Scientist: The target is a DUF5615 domain-containing protein from a Sphingobacteriaceae bacterium: MKFLVDAQLTDLICEVLHKRNHDAIHVKQLPEGDATPDKTIIEVANAENRIVVTKDSDFYYSHIAKGKPNKLLLITTGNIKNNQLLSLLRAYIKFIEVLFRDHNFIELNANGIATRESLI

The starting binder is a nanobody, numbered sequentially along its chain: QVQLQESGGGSVQPGGSLTLSCAASGYGVRNPANGWFRQAPGKENEGVAAILSIDGITTYADSVKGRFTISRDNAKDTVYLRMNSLKPEDTAIYYCASVYPVLDPDGAEMYWGQGTQVTVSS

The predicted pose of the binder on its target:
């Protein structure tokens, strides 16, 4: 699968995804880097068929309202250490792989993963 | 520590049915993601079905859609895979797997059962 990781998340997420043989880029690799506007992130992700990985619920509201981005992994773990986030991602990645075959949205939070849960 | 125990494997003829069970025991059974994975001889491990406890969402590999059903009995901490219309290509070792929400970096991994053999042949 292909991923685009938002600026607010550690680029170490890309290393976890690469170990699972996924194509992952971080927004800092784009021409505008961490200043890349949300609209450009969505355009790049949809054009390259990438799952957007972000903590920003504005992407969820745009996904629900407009189908943009087409595929979204939303991180709602709150303020946890990067090592804890990477550990959760490593534990759930095989399930995330199976779920994205049939679903366009996955939420990863401290309580697990979901596809329909509200974002509060 | 979570332990997973599969049962219900065996041999059936093509078109037959089997139901696999995966009983969980130990600590940390809250809000699991549960799944079935299989490994056929000479193939990589593949995801067959998954169920999320938070919202009850299920997903299936294309090769088993309409034939297999995953379910969970929360009172028994048991996950089932009902397999209908079995084909020779369904022959594999079937593993149940679970992830529990764990924020400890040293313990964050999937838990696997020992596997149960399913053989479909005449």
């Amino acid at each position: 699968m292909k991923f685009l990781v938002d600026a607010q998340l550690t680029d170490l997420i890309c290393e976890v995804l690469h170990k699972r043989n996924h194509d992952a880029i971080h927004v800092k690799q784009l021409p505008e880097g961490d200043a890349t506007p949300d609209k450009t992130i969505i355009e790049v992700a949809n054009a390259e068929n990438r799952i957007v990985v972000t903590k920003d619920s504005d992407f969820y509201y745009s996904h629900i309202a407009k189908g943009k981005p087409n595929k979204l992994l939303l991180i709602t773990t709150g303020n946890i250490k990067n090592n804890q986030l990477l550990s959760l991602l490593r534990a759930y990645i095989k399930f995330i792989e199976v779920l994205f075959r049939d679903h366009n949205f996955i939420e990863l939070n401290a309580n697990g993963i979901a596809t329909r849960e509200s974002l509060i | 520590q979570v332990q997973l125990q599969e049962s219900g494997g065996g041999s059936v003829q093509p078109g037959g049915s089997l139901t696999l069970s995966c009983a969980a025991s130990g600590y940390g059974v809250r809000n699991p993601a549960n799944g079935w994975f299989r490994q056929a001889p000479g193939k990589e491990n593949e995801g067959v079905a998954a169920i999320l406890s938070i919202d009850g969402i299920t997903t299936y590999a294309d090769s088993v859609k309409g034939r297999f059903t995953i379910s969970r009995d929360n009172a028994k901490d048991t996950v089932y895979l009902r397999m209908n219309s079995l084909k020779p290509e369904d022959t594999a070792i079937y593993y149940c797997a679970s992830v529990y929400p764990v924020l400890d970096p040293d313990g964050a991994e999937m838990y696997w059962g020992q596997g149960t053999q399913v053989t479909v042949s005449s």

How does it sit?

Colleague: Binder A33, F37, A50, V99 and M110 gather around F95 on a target helix. CDR2 covers target L99 and the stretch from G112 to R116, while binder T59 and K65 pair with target D102. All structures and outcomes here are model predictions, untested by experiment.

Scientist: The first step is N34→L in CDR1, where the asparagine only grazes target F95. Does it bind more tightly or more loosely than the starting design, our incumbent?

Colleague: Far more loosely, by prediction. Leucine also just grazes F95, and binder A33 loses contact with target Y92. The larger hydrophobic side chain may disturb how CDR1 sits.

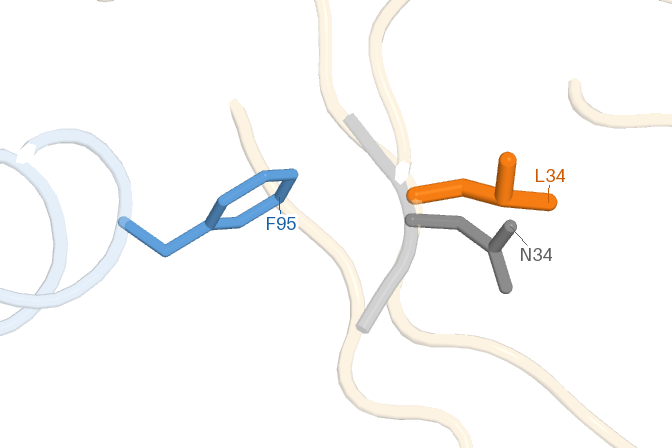
N34→L beside target F95, with the old side chain gray, the new one orange and the target blue. Here and below, any dashes link polar atoms that lie close in one sampled model; the text goes by what most predictions agree on, which may be fewer bonds.

Scientist: Next is R30→P + N31→F + G35→V in CDR1. R30 has no stable contact, N31 brushes target N111 and G35 brushes target F95. Upgrade or downgrade?

Colleague: A large predicted downgrade, with no reliable bound arrangement. Proline could constrain the loop, or valine could crowd the space near F95, but the three effects cannot be separated.

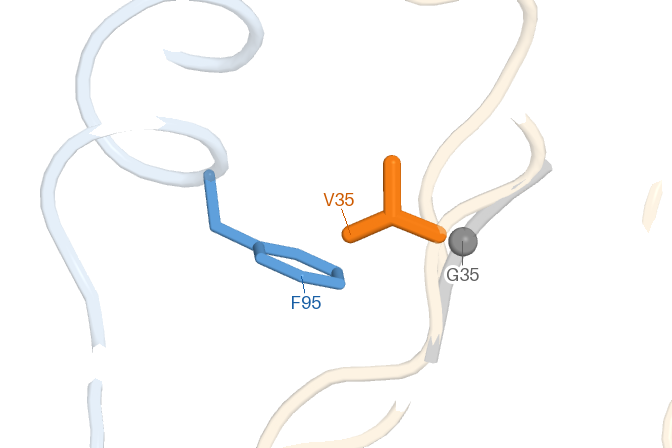
G35→V near target F95, laid onto the incumbent's pose.

Scientist: Take N31→S + L52→P + V102→L. N31 skims target N111, L52 in CDR2 rests on target L99, I113 and A114, and V102 in CDR3 has no steady partner. Would this outcompete the incumbent?

Colleague: No, it is expected to lose badly, and its placement is uncertain. Proline is a plausible suspect, since it removes both a well-packed leucine and a backbone hydrogen-bond donor.

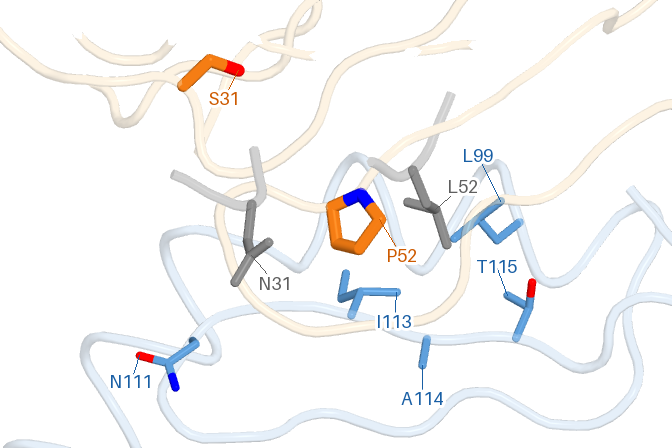
L52→P and N31→S with target L99, N111, I113 and A114.

Scientist: Consider G35→S + T59→E + Y100→Q. G35 and CDR3's Y100 lightly touch target F95 and Y92, respectively. T59 lies against target V98 and L99 and hydrogen-bonds to D102. True or false: this costs binding.

Colleague: True, much predicted binding is lost, and no convincing complex emerges. Glutamate would bring negative charge up to target D102, which may contribute.

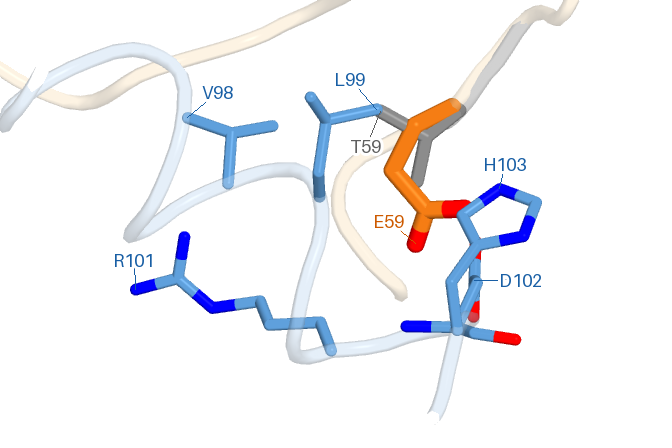
T59→E near target V98, L99 and D102, laid onto the incumbent's pose.

Scientist: L103 in CDR3 makes no lasting target contact. How would L103→N change engagement?

Colleague: It weakens computed engagement. Asparagine finds no partner either, and binder A33 slips off target Y92. The contacts offer no clear explanation.

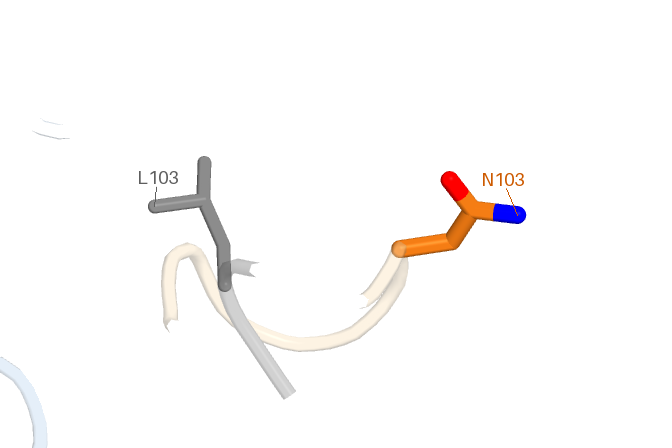
L103→N, with the old binder laid onto the new pose and no target residue close enough to draw.

Scientist: Now P105→T + D106→N + M110→E in CDR3. P105 grazes target Q84, D106 has no regular partner, and M110 leans on target K94 and F95. What happens to complex formation?

Colleague: It is predicted to be favoured, and this becomes the incumbent. T105's backbone hydrogen-bonds to target Q84, N106 meets target I80, and E110 forms a salt bridge with target K94. Binder T59 gains a bond to target V98's backbone, though A33 leaves target Y92. Pairing opposite charges plausibly helps, but the credit belongs to the trio.

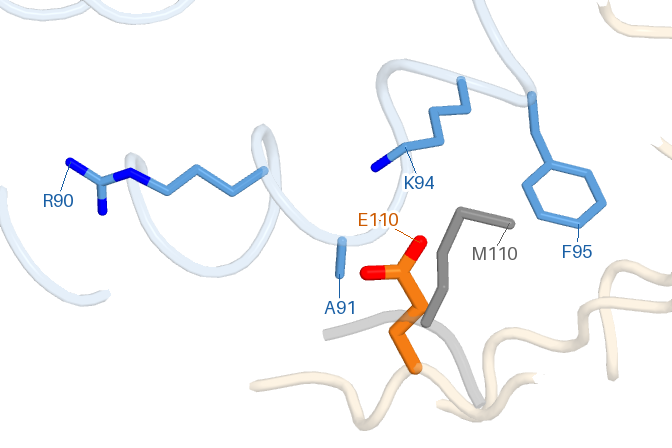
M110→E with target R90, A91, K94 and F95.

Scientist: G107 in CDR3 just reaches target L88. Is G107→E tighter or looser?

Colleague: Neither; it is modelled to bind about as well, so glycine stays. Glutamate hardly touches L88 either, and binder T105 loses its bond to target Q84. Apparently that bond is not essential.

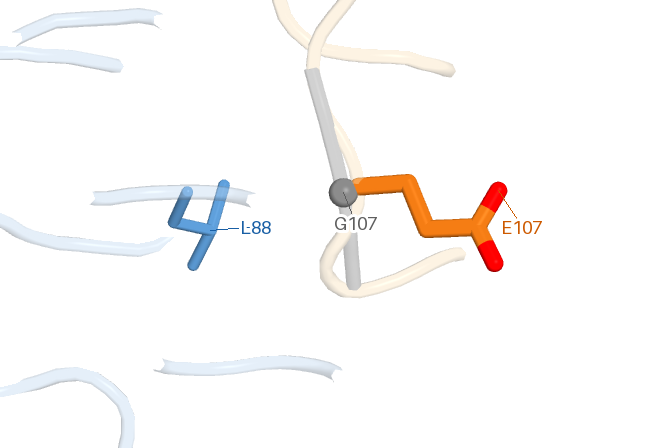
G107→E beside target L88.

Scientist: What about A33→V + I54→W + P101→T, one in each CDR? The old residues rest on target F95, G112 and N111, respectively. Upgrade or downgrade?

Colleague: A predicted downgrade, despite added contacts. V33 also reaches target Y92 and I113. W54 bonds to target I113's backbone and touches A114, while T101 bonds to target Y92 and G112's backbone. However, binder D55 loses its hydrogen bonds to target T115, and binder G47 its bond to target R101. The new contacts may come at the expense of the overall fit.

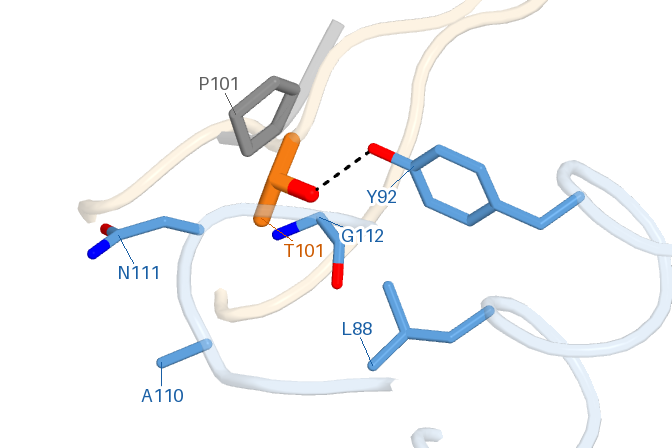
P101→T with target Y92, A110, N111 and G112.

Scientist: I57 in CDR2 lies against target H103. Would I57→T outcompete the incumbent?

Colleague: Yes, it is expected to, and it takes over as incumbent. Threonine keeps the H103 contact and both touches and hydrogen-bonds to target T115. Binder T58's backbone now bonds to H103, and binder I54 shifts from target G112 to A114, although D55 gives up one bond to T115. A small branched side chain with a hydroxyl seems to suit these polar neighbours better than pure hydrocarbon.

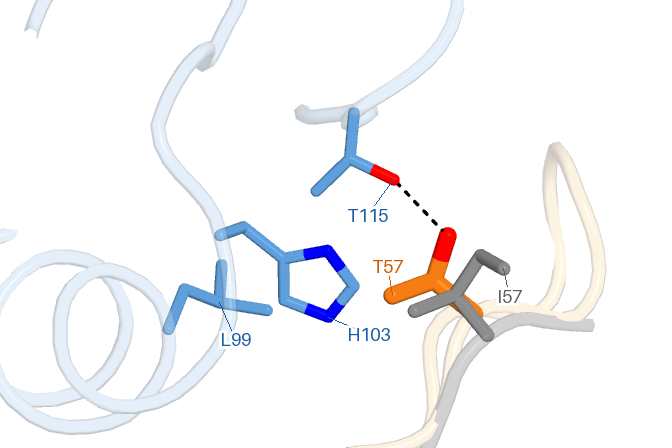
I57→T with target L99, H103 and T115.

Scientist: In this incumbent, binder L103 touches target N111. True or false: L103→F costs binding.

Colleague: False; predicted binding is retained, and leucine stays. The ring makes no steady contact, suggesting that leucine's touch on N111 contributes little.

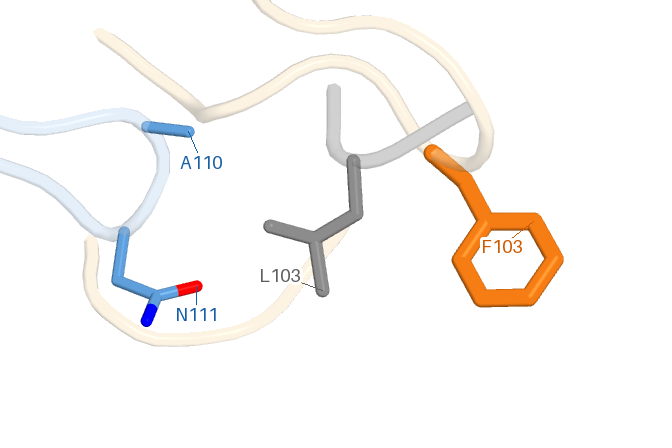
L103→F near target A110 and N111.

Scientist: Then A33→V + N34→M + G107→E. A33 sits on target F95, N34 skims it, and G107 skims target L88. How does engagement change?

Colleague: It weakens in the model. V33 again adds target Y92 and I113, while M34 and E107 remain marginal. Binder N31 loses its bond to target N111's backbone, and binder I54 and D55 leave target A114. G107→E alone was neutral earlier, so suspicion falls on the CDR1 pair.

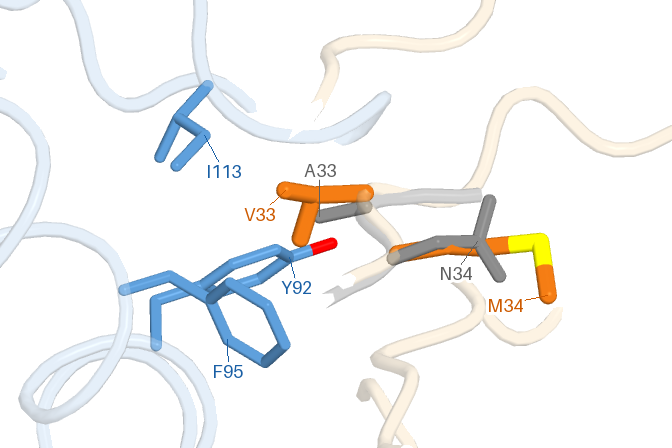
A33→V and N34→M with target Y92, F95 and I113.

Scientist: Take L52→V + T105→L + N106→Q. L52 covers target L99, I113 and A114, T105's backbone bonds to target Q84, and N106 touches target I80. What is the effect on complex formation?

Colleague: It is predicted to be strongly disfavoured. L105 moves to target A110 and Q106 bonds to Q84, but V52 falls short of A114. Binder A33 gains target I113, while A50 loses target F95, I54 loses A114 and N31 loses its N111 bond. Shortening the leucine may loosen the hydrophobic centre, though the CDR3 substitutions could also matter.

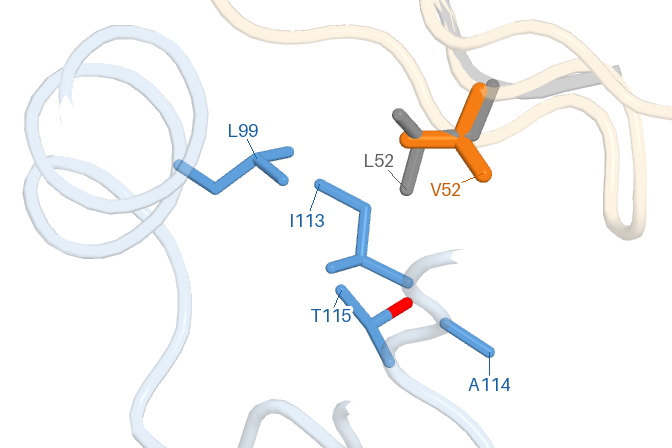
L52→V with target L99, I113, A114 and T115.

Scientist: G28 in CDR1 has no stable hold on the target. Does G28→T bind more tightly or more loosely?

Colleague: About equally, as computed, so the incumbent stands. Threonine has no partner either, though binder N106 picks up target A110. The position probably lies outside the interface.

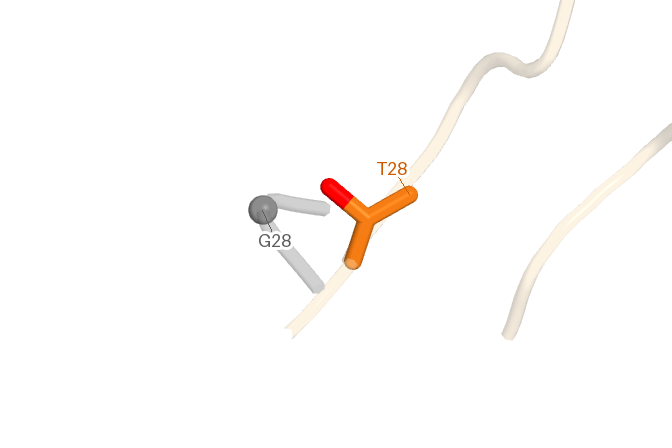
G28→T, with no target residue close enough to draw.

Scientist: Next is N34→W + D55→Q + T59→H. N34 grazes target F95. D55 in CDR2 touches target A114 and hydrogen-bonds with the backbone at T115 and R116. T59 rests on target L99 and bonds to D102 and V98's backbone. Upgrade or downgrade?

Colleague: A large downgrade in the predictions. W34 still only grazes F95. Q55 keeps the T115 bond but loses R116, and H59 bonds to target D102 and H103 but leaves V98. Binder F37 also leaves V98, and N31 and G47 lose their hydrogen bonds. Larger side chains may not fit this close-set polar network.

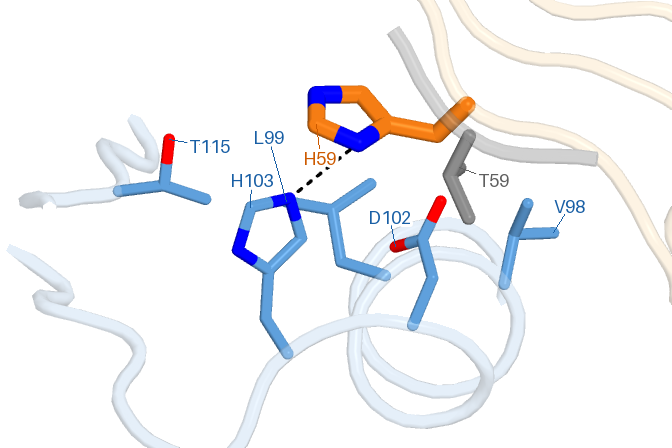
T59→H with target V98, L99, D102 and H103.

Scientist: Consider D55→T + T57→R + N106→H. D55 holds the target backbone at T115 and R116, T57 touches target H103 and bonds to T115, and N106 meets target I80. Would it outcompete the incumbent?

Colleague: No, it is predicted to fall far behind, without a dependable binding position. Removing an acid and adding arginine near target R116 could cause repulsion and disrupt those bonds.

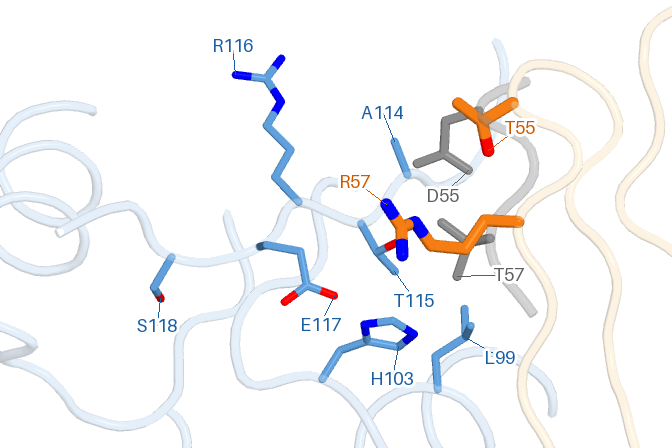
T57→R and D55→T with target H103, T115 and R116.

Scientist: Now N31→I + I54→K + P101→A. N31 bonds to target N111's backbone, I54 lies on target A114 and L119, and P101 rests on N111. True or false: binding is lost.

Colleague: True, and the modelled loss is large. I31 and A101 lose their hold, K54 keeps only A114, and binder T58 loses its bond to target H103. Releasing N111 and bringing charge toward hydrophobic L119 may both hurt.

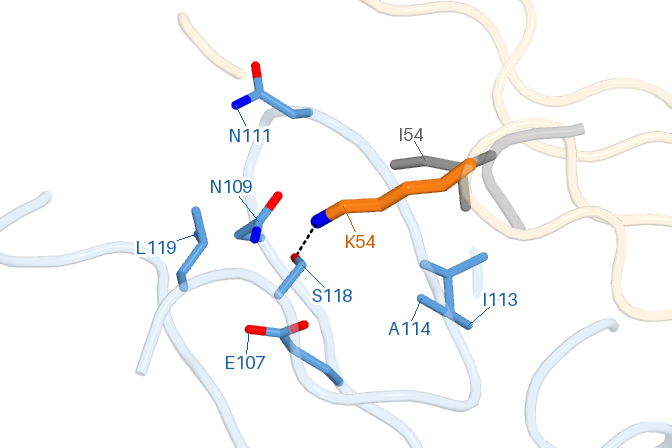
I54→K with target I113, A114 and L119.

Scientist: What about G35→D + T58→V + S98→Y? G35 and CDR3's S98 brush target F95, and T58's backbone bonds to target H103. How does engagement respond?

Colleague: Computed engagement weakens sharply, and the binder cannot be placed with confidence. Charge and bulk beside F95 could obstruct its seat. Valine, serine and aspartate at position 35 all accompany uncertain placement, though never as lone substitutions.

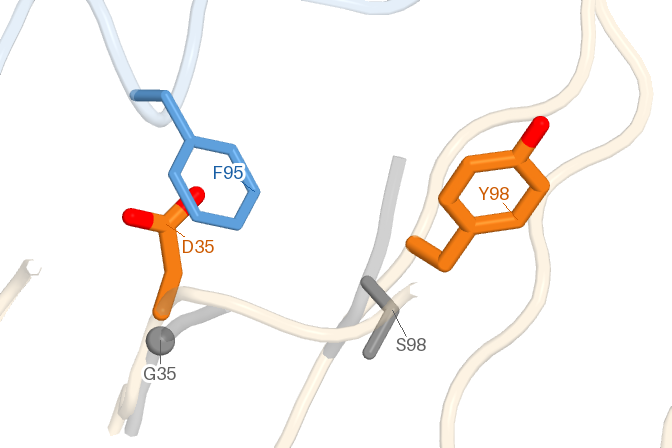
S98→Y and G35→D near target F95, laid onto the incumbent's pose.

Scientist: Binder L103 rests against target N111. What does L103→R do to complex formation?

Colleague: It is predicted to leave it essentially unaffected, so leucine stays. Arginine has no steady partner, and binder T105's bond to target Q84 goes. With phenylalanine also tolerated, the position seems to require neither hydrophobicity nor contact, leaving asparagine's earlier loss unexplained.

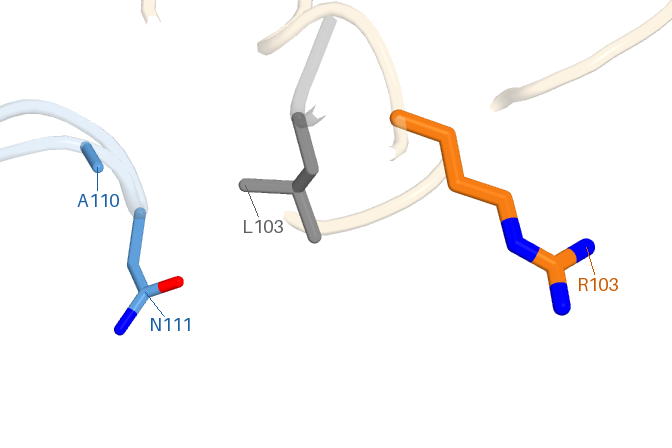
L103→R near target A110 and N111.

Scientist: Which design is best overall?

Colleague: The one carrying I57→T + P105→T + D106→N + M110→E. Its predicted binding is far better than the start's, and its interface is modelled with confidence. Its sequence is: QVQLQESGGGSVQPGGSLTLSCAASGYGVRNPANGWFRQAPGKENEGVAAILSIDGTTTYADSVKGRFTISRDNAKDTVYLRMNSLKPEDTAIYYCASVYPVLDTNGAEEYWGQGTQVTVSS

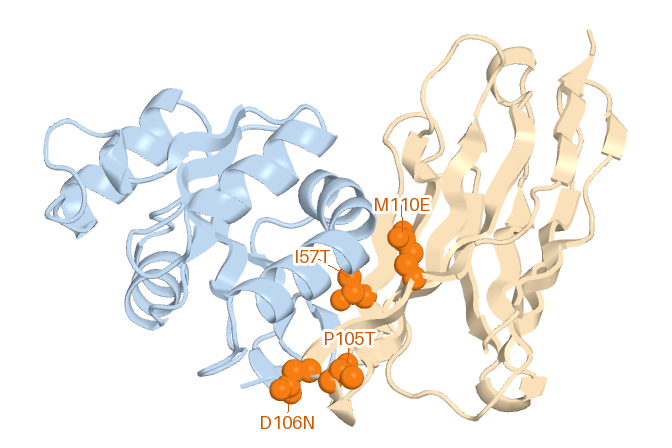
The final complex, with the target pale blue, the binder pale orange and side chains that differ from the start as orange spheres.

Scientist: So what does this target want from a binder?

Colleague: The predictions favour a snug hydrophobic centre with polar partners around it. Binder A33, F37, A50 and V99 enclose target F95, while L52 and I54 cover the patch formed by target L99, I113, A114 and L119. Short polar side chains suit the rim: binder D55 for the target backbone at T115 and R116, T57 for target T115, and T59 for target D102, which also pairs with binder K65. Binder N31 and P101 hold target N111. In CDR3, the favoured set combines an acid at 110, facing target K94, with T105 and N106 near target Q84 and I80.

The predictions argue against leucine at binder position 34. More tentatively, since the evidence comes from combined substitutions, they discourage any side chain at 35, valine at 33, proline or valine at 52, and larger residues at 54, 55, 57 or 59. Positions 28, 103 and 107 tolerate some change without predicted gain, and extra contacts are best avoided when they displace the CDR2 hydrogen bonds.